The target is a Deinococcus response regulator, a protein with a CheY-like receiver domain and a winged-helix DNA-binding domain. The sequence used here covered the receiver domain.

Target: MPPLGRVLVVDDEPQLLELLCLTLQINGYAVDAAPDGPRALALARTHTFDVAILDVVMSPWSGFDTAERLRELPQSPRILFLTGLHDQASTERGLELGEAYLTKPFRPAELLARLRAITAPSPDRSGRA

Starting 74-residue minibinder: SEELRRKLSSHVAYLIDLFERGEMTRDEFEEDLRIIFRYYIEKNPDEPFDFEVEGKNYRVEITPDGDVRIYPIN

Predicted starting complex, target first:
Amino acid sequence: MPPLGRVLVVDDEPQLLELLCLTLQINGYAVDAAPDGPRALALARTHTFDVAILDVVMSPWSGFDTAERLRELPQSPRILFLTGLHDQASTERGLELGEAYLTKPFRPAELLARLRAITAPSPDRSGRA
Amino acid sequence: SEELRRKLSSHVAYLIDLFERGEMTRDEFEEDLRIIFRYYIEKNPDEPFDFEVEGKNYRVEITPDGDVRIYPIN
Repeated sequence: MPPLGRVLVVDDEPQLLELLCLTLQINGYAVDAAPDGPRALALARTHTFDVAILDVVMSPWSGFDTAERLRELPQSPRILFLTGLHDQASTERGLELGEAYLTKPFRPAELLARLRAITAPSPDRSGRA
Repeated sequence: SEELRRKLSSHVAYLIDLFERGEMTRDEFEEDLRIIFRYYIEKNPDEPFDFEVEGKNYRVEITPDGDVRIYPIN
């Protein structure tokens, strides 16, 4: 059975990354994981992802820097941020770069609802280039 | 396997912590538990999983029709 979508998860906390991957896999997504932006970009150059889930506070690249680089790809993923950084400026920056900005701690049900909204076929999103 | 059970125990502990800090309702907690235990059941259909929250013990099992069941034990 084909996956609902292919998701790239980027977070430098190994236990959280594992939990995110398990949650997505059991809910029908194909998942690849990266601990940082450079490895995320390397994966996205060799695989097409429908969505990238990015932490913001990472090094050497922040999630915002990572999102900017991912968006330059020919078949760029849609961006969902999942982060502990919740101030207004960060949230506004995230929504300029991505579809959603969720705060940690993550809830499986909330994350999955946002993924379904991003990956569902929708006429109201067909006008975006 | 013991690695899968350890990972699920970590995930359950994460959700318990959120619930006990008041960051999710009981309905949200139960929903999220069912999501993660569906994965466990698919990999280990004959191995029940026990956990403790708010001083009470619970067991997770699969029903004969494939549903995830969570119930208290003493």

The site combined a helical face of the target (L16, E18, L19, L22, T23, I26, N27) with a loop (P105, F106, R107) and the start of the following helix (P108, A109, L112). The binder met it mainly through its first two helices. All structures and binding effects below were computed rather than measured, and may be mistaken.

The first mutant combined H11Y, Y14N and E31R. Binder H11 had touched target L19, Y14 had rested on target P105 and F106 while hydrogen-bonding to the F106 backbone, and E31 had touched target A109. Benchmarked against the start, it ranked lower for predicted binding and was dropped. No reliable pose emerged to explain why.

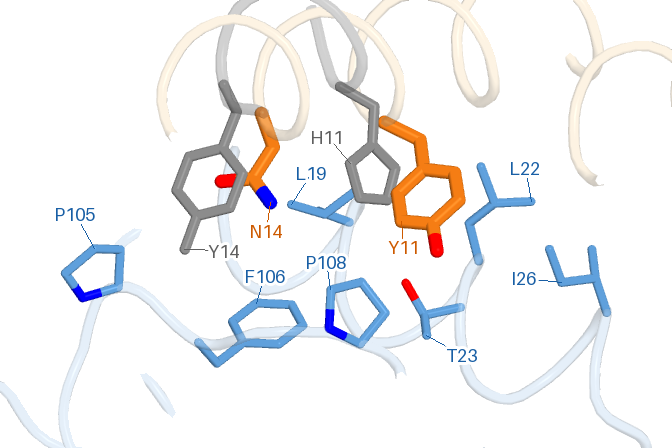
H11Y and Y14N, with old side chains in gray, new ones in orange, and target residues including L19, P105 and F106 in blue. Only one of the repeated predictions is pictured each time, with dashes for its possible hydrogen bonds; the description keeps to bonds found in a majority of the models.

Next came H11M and L18I in helix 1, where the old residues had touched target L19 and P105, respectively. This mutant won on predicted affinity by a wide margin and became the running best. M11 kept target L19 and added F106 and P108, while I18 stayed on P105. Flexible, nonpolar methionine plausibly fitted that hydrophobic patch better than histidine, although neither substitution was tested alone.

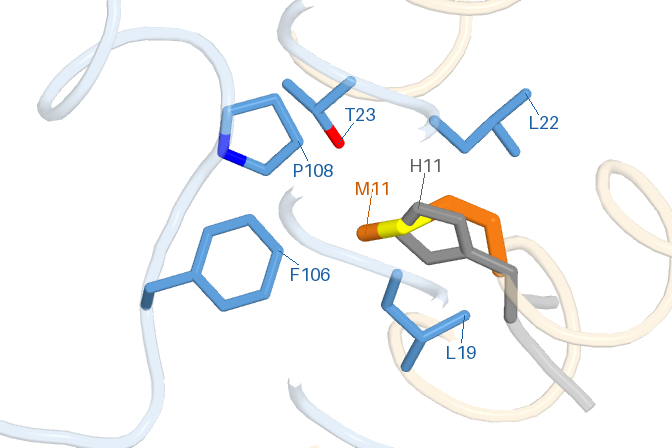
H11M with target L19, L22, T23, F106 and P108.

Y14Q replaced a tyrosine that now touched target L16, L19, P105 and F106 and still made its backbone hydrogen bond. The binder ended up binding far worse in the prediction, and the change was discarded. There was no trustworthy pose, but glutamine probably could not replace the ring's broad nonpolar surface.

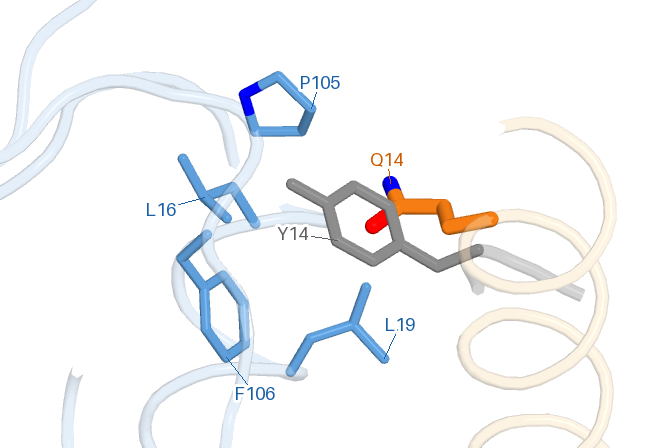
Y14Q with target L16, L19, P105 and F106.

E28K and E31D altered two helix 2 glutamates, both salt-bridged to target R107, with E31 also touching A109. The pair was predicted to leave complex formation about unaffected and was not kept. Neither new residue held a steady target contact, suggesting that these two salt bridges were dispensable here.

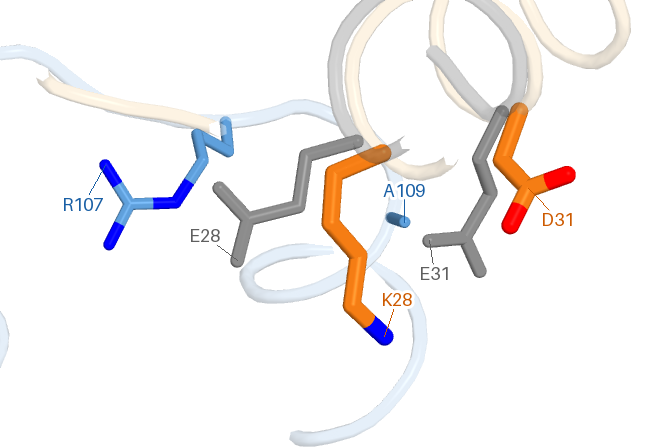
E28K and E31D with target R107 and A109.

E31D then appeared with L4T and K7A. Binder L4 had grazed target L22 and I26, K7 had lain against target E18 and L22, and E31 had engaged R107 and A109. The computed binding call was a large loss, so the running best stood. T4 and D31 had no stable contacts, and A7 kept only target L22. Since E31D had been tolerated alongside E28K, trimming the helix 1 side chains seemed the likelier cause.

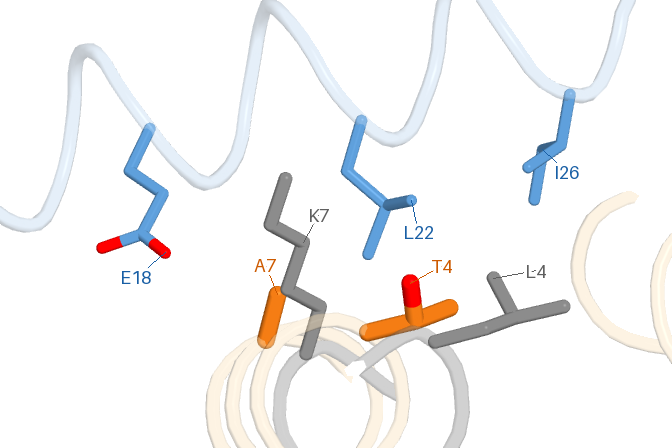
K7A and L4T with target E18, L22 and I26.

Another mutant carried I18M, Y39P and R69K. Binder I18 had touched target P105, Y39 had touched target I26, and R69, on a strand, had no steady target contact. Benchmarked against the running best, it ranked higher for predicted binding, and all three substitutions were carried forward. M18 reached target P105, F106 and R107, P39 stayed on I26, and K69 remained off the interface. Binder E23 also picked up target P105, and binder I36 picked up target T23. Methionine's reach along the loop may have helped, as may a proline-induced adjustment of helix 2.

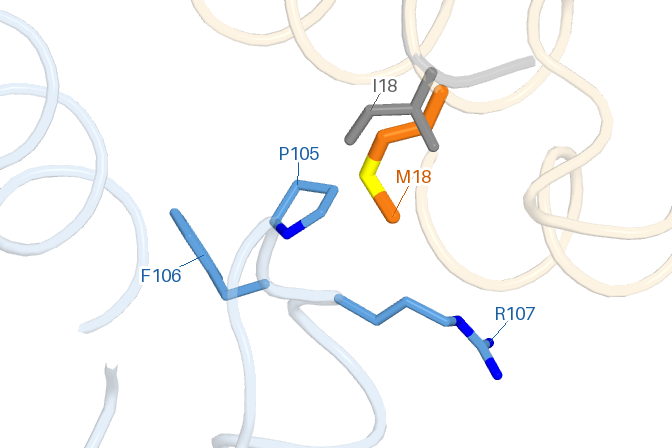
I18M with target P105, F106 and R107.

L8E changed a helix 1 leucine that had only brushed target L22 and I26. It lost to the running best on predicted affinity. E8 still grazed L22, but binder Y14, I36 and P39 lost target L16, T23 and I26, respectively. New contacts from binder I35 and R38 apparently did not compensate. A charge beside this nonpolar face may have unsettled the packing.

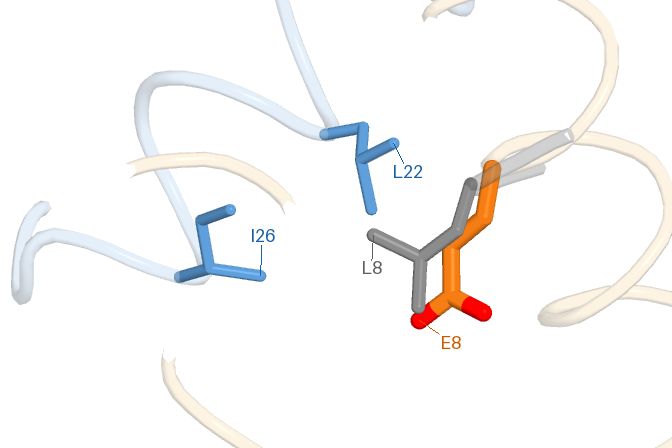
L8E with target L22 and I26.

I41L changed a helix 2 residue with no steady target contact. The binder ended up binding better in the model, making this the running best. L41 also stayed off the target, but binder M11 gained target L22. A subtle repacking within the binder was possible, though the contacts gave no direct explanation.

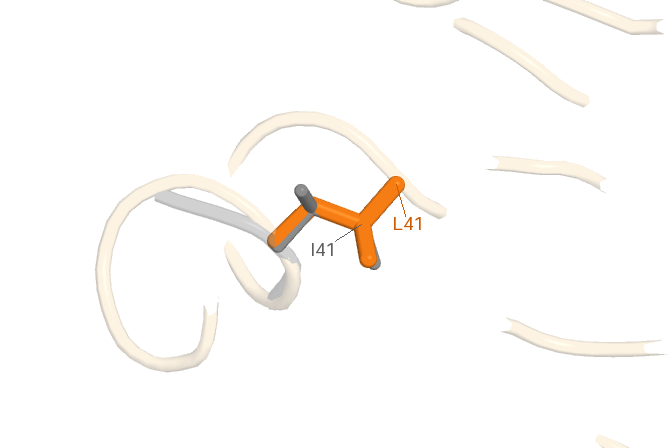
I41L, with no target residue close enough to be drawn.

L15I, I35A and E47K came together. Binder L15 had rested on target P108 and I35 on target A109, while loop residue E47 had no lasting contact. The set was predicted to strongly disfavor complex formation and was dropped. I15 and A35 kept the same partners, but binder R6 lost a salt bridge to target E18, and K7 lost its contact there too. Alanine's smaller surface, or a β-branched isoleucine in helix 1, could have loosened the fit.

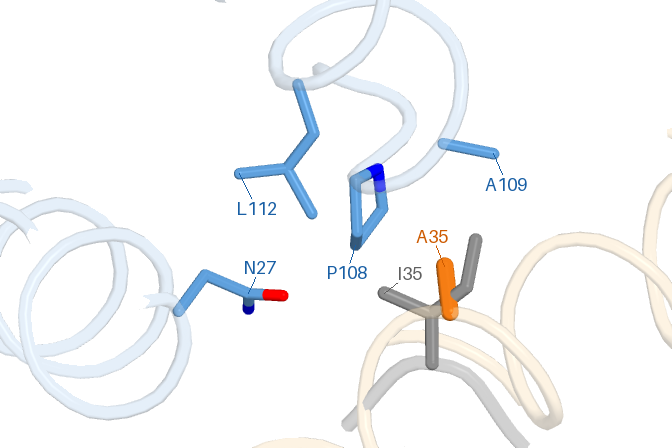
I35A with target N27, P108, A109 and L112.

K7Y and P39L replaced a lysine lying on target E18 and L22 and a proline on target I26. The predicted binding call was a large loss, and neither was kept. Y7 spread over target L19, L22, T23 and I26, hydrogen-bonding to T23, and L39 stayed on I26. However, binder M11 lost target L22 and binder I36 lost target T23. The bulkier residues may have crowded their neighbors, and the lysine's positive charge near target E18 was gone.

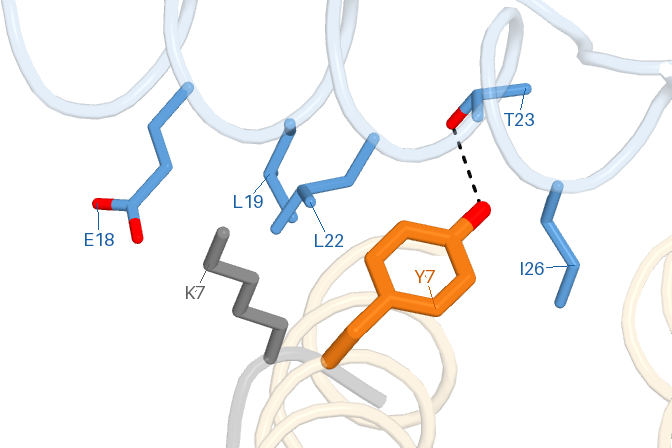
K7Y with target E18, L19, L22, T23 and I26.

L4E, E23G and E31R followed. Binder L4 had skimmed target L22 and I26, loop residue E23 had touched target P105, and E31 had engaged target R107 and A109. Against the running best, this mutant lost heavily on modelled affinity. E4 made no steady contact, the G23 backbone hydrogen-bonded to R107, and R31 kept only A109. Binder M11 and M18 also lost target L22 and F106, respectively. Repulsion between R31 and target R107 was one possible cause, along with a floppier loop or the new charge at position 4.

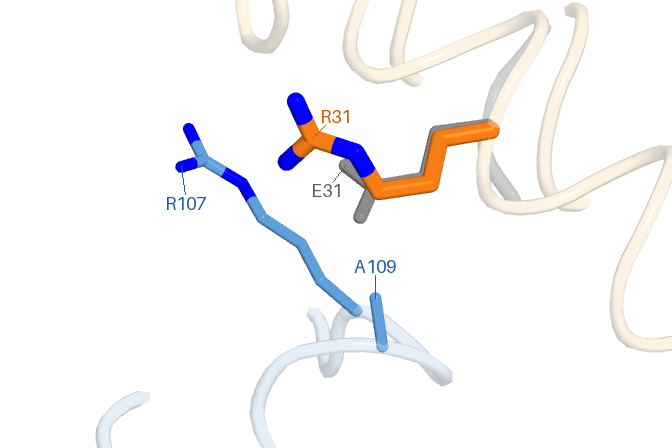
E31R with target R107 and A109.

Y14Q was then paired with M18L. Both old residues had covered target P105 and F106, with Y14 also reaching L16 and L19. The binder ended up with far worse predicted binding, and the pair was discarded. Q14 touched only P105, without the backbone hydrogen bond, and L18 touched only target R107. Given its earlier result alone, Y14Q was probably enough to explain this.

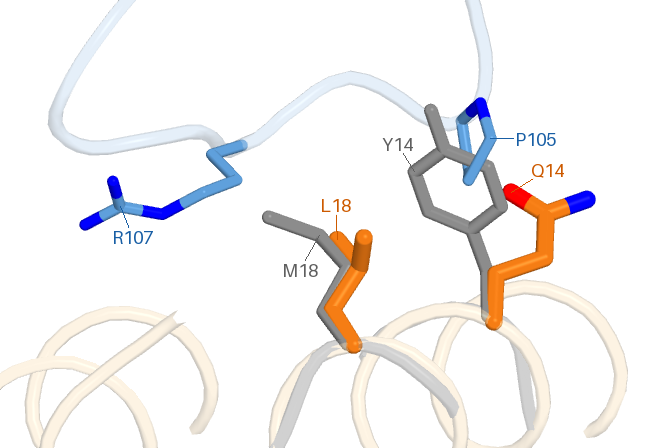
Y14Q and M18L with target P105 and R107, the old binder laid onto the new pose.

K7G removed the side chain that had lain across target E18 and L22. It was predicted to disfavor complex formation and was not kept. G7 scarcely reached L22, binder R6 lost its salt bridge to E18, and binder M11 lost L22. Both the missing lysine and glycine's poor helix propensity could have contributed.

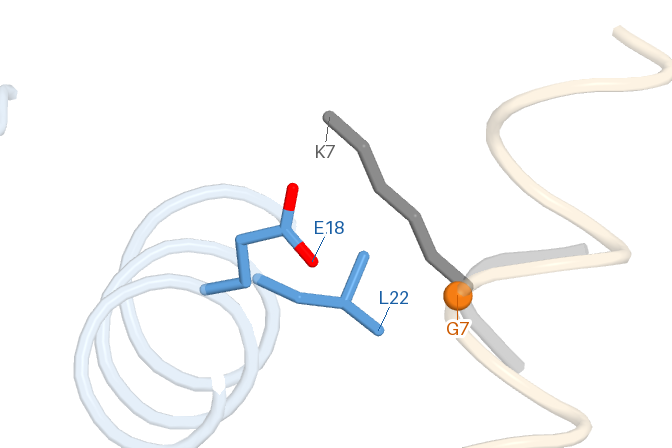
K7G with target E18 and L22.

The next mutant combined Y14F, E23Q and I35P. Binder Y14 had spanned target L16, L19, P105 and F106, E23 had touched P105, and I35 had touched A109. The computed binding call was a large loss, leaving the running best in place. Lacking the hydroxyl, F14 made no hydrogen bond to the F106 backbone and touched only L19 and F106. Q23 stayed on P105, while P35 contacted target A109 and L112 and made a backbone hydrogen bond to N27. The missing hydroxyl and a proline within helix 2 were both plausible culprits.

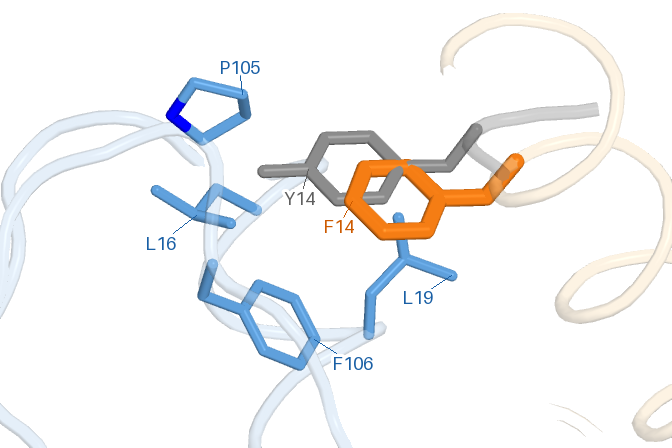
Y14F with target L16, L19, P105 and F106.

E28D and I35A shortened a glutamate salt-bridged to target R107 and an isoleucine resting on target A109. Benchmarked against the running best, the mutant ranked far lower for predicted binding and was dropped. Both positions kept their contacts, yet binder R6 and K7 lost target E18, as in the earlier mutant containing I35A. That hinted at a need for bulk at position 35, without isolating it.

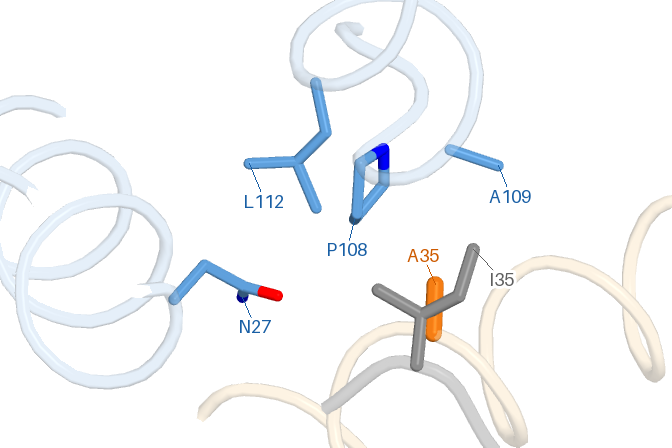
I35A with target N27, P108, A109 and L112.

D32T changed a helix 2 aspartate that had salt-bridged to target R107, touched P108 and hydrogen-bonded to the A109 backbone. It lost badly to the running best on predicted affinity. T32 kept only P108, and binder R6 and K7 again let go of target E18. Aspartate probably suited this spot because its carboxylate could pair with arginine while capping an exposed backbone NH at the start of the target helix.

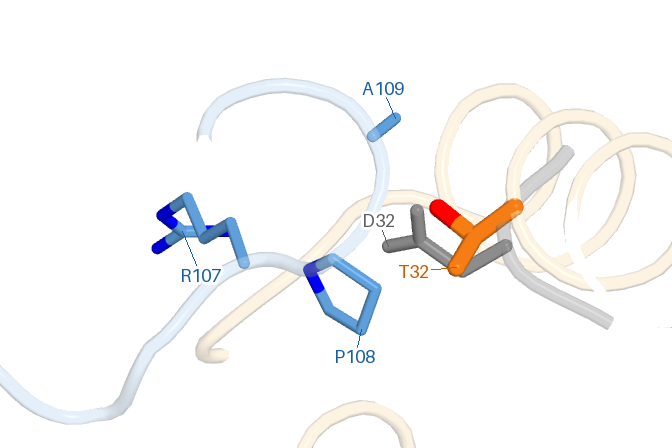
D32T with target R107, P108 and A109.

D32H and Y40V replaced that same aspartate, with its links to target R107, P108 and A109, and a tyrosine with no steady target contact. The binder ended up binding far worse in the model, so neither was kept. H32 touched target F106 and P108 and hydrogen-bonded to the F106 backbone. The pose shifted, bringing binder M11 onto target E18 and binder Y14 onto target Q15. Loss of the carboxylate again seemed the likeliest cause.

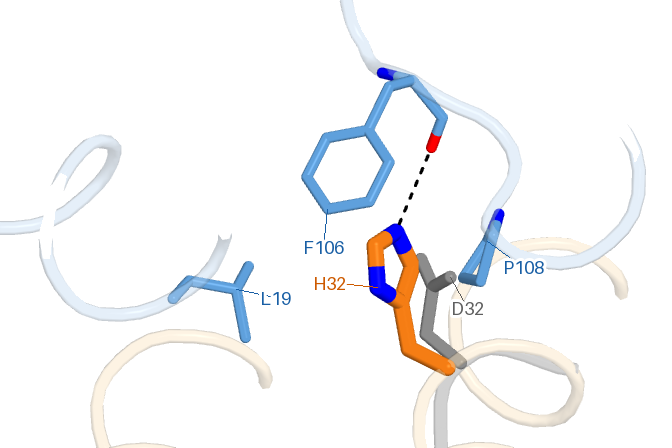
D32H with target L19, F106 and P108, the old binder laid onto the new pose.

R6N, L15F and E31N were tried together. Binder R6 had salt-bridged to target E18, L15 had touched target P108, and E31 had engaged target R107 and A109. The set was predicted to strongly disfavor complex formation and was dropped. F15 added target F106, but binder M11 lost it. N6 had no steady contact, and N31 only brushed A109. Phenylalanine may have displaced the methionine, with the lost salt bridges possibly adding to the cost.

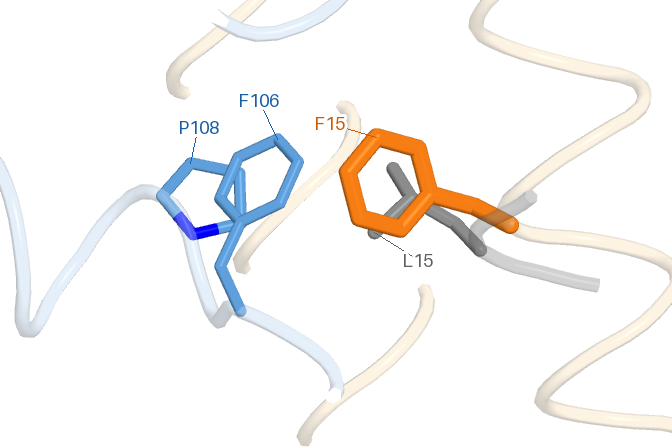
L15F with target F106 and P108.

The best design overall was the one reached with I41L. Relative to the start it carried H11M, L18M, Y39P, I41L and R69K, and it ranked far higher for predicted binding, with a confidently modelled interface.

Final sequence: SEELRRKLSSMVAYLIDMFERGEMTRDEFEEDLRIIFRPYLEKNPDEPFDFEVEGKNYRVEITPDGDVKIYPIN

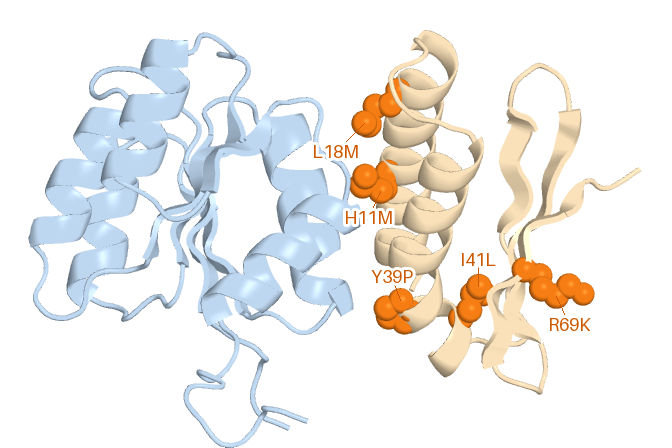
The whole final complex, with the target in pale blue, the binder in pale orange, and side chains that differ from the start as orange spheres.

Overall, the predictions favored a binder that covered the target's hydrophobic patch around L19, P105, F106 and P108 and presented a carboxylate to R107 and the A109 backbone. Single substitutions gave the clearest support to tyrosine at binder position 14 and aspartate at 32. They also favored lysine over glycine at 7, leucine over glutamate at 8 and, away from the interface, leucine over isoleucine at 41. Combined substitutions pointed less certainly to flexible methionines at 11 and 18, leucine at 15, isoleucine at 35 and arginine at 6, facing target E18. The salt bridges from binder positions 28 and 31 appeared less important.

The changes to avoid, by these predictions, were polar amides in place of the ring at 14, loss of the carboxylate at 32, and probably alanine or proline at 35. Mutants with large aromatics at 7 or 15 also fared poorly, gaining contacts at those positions while M11 lost part of its own packing.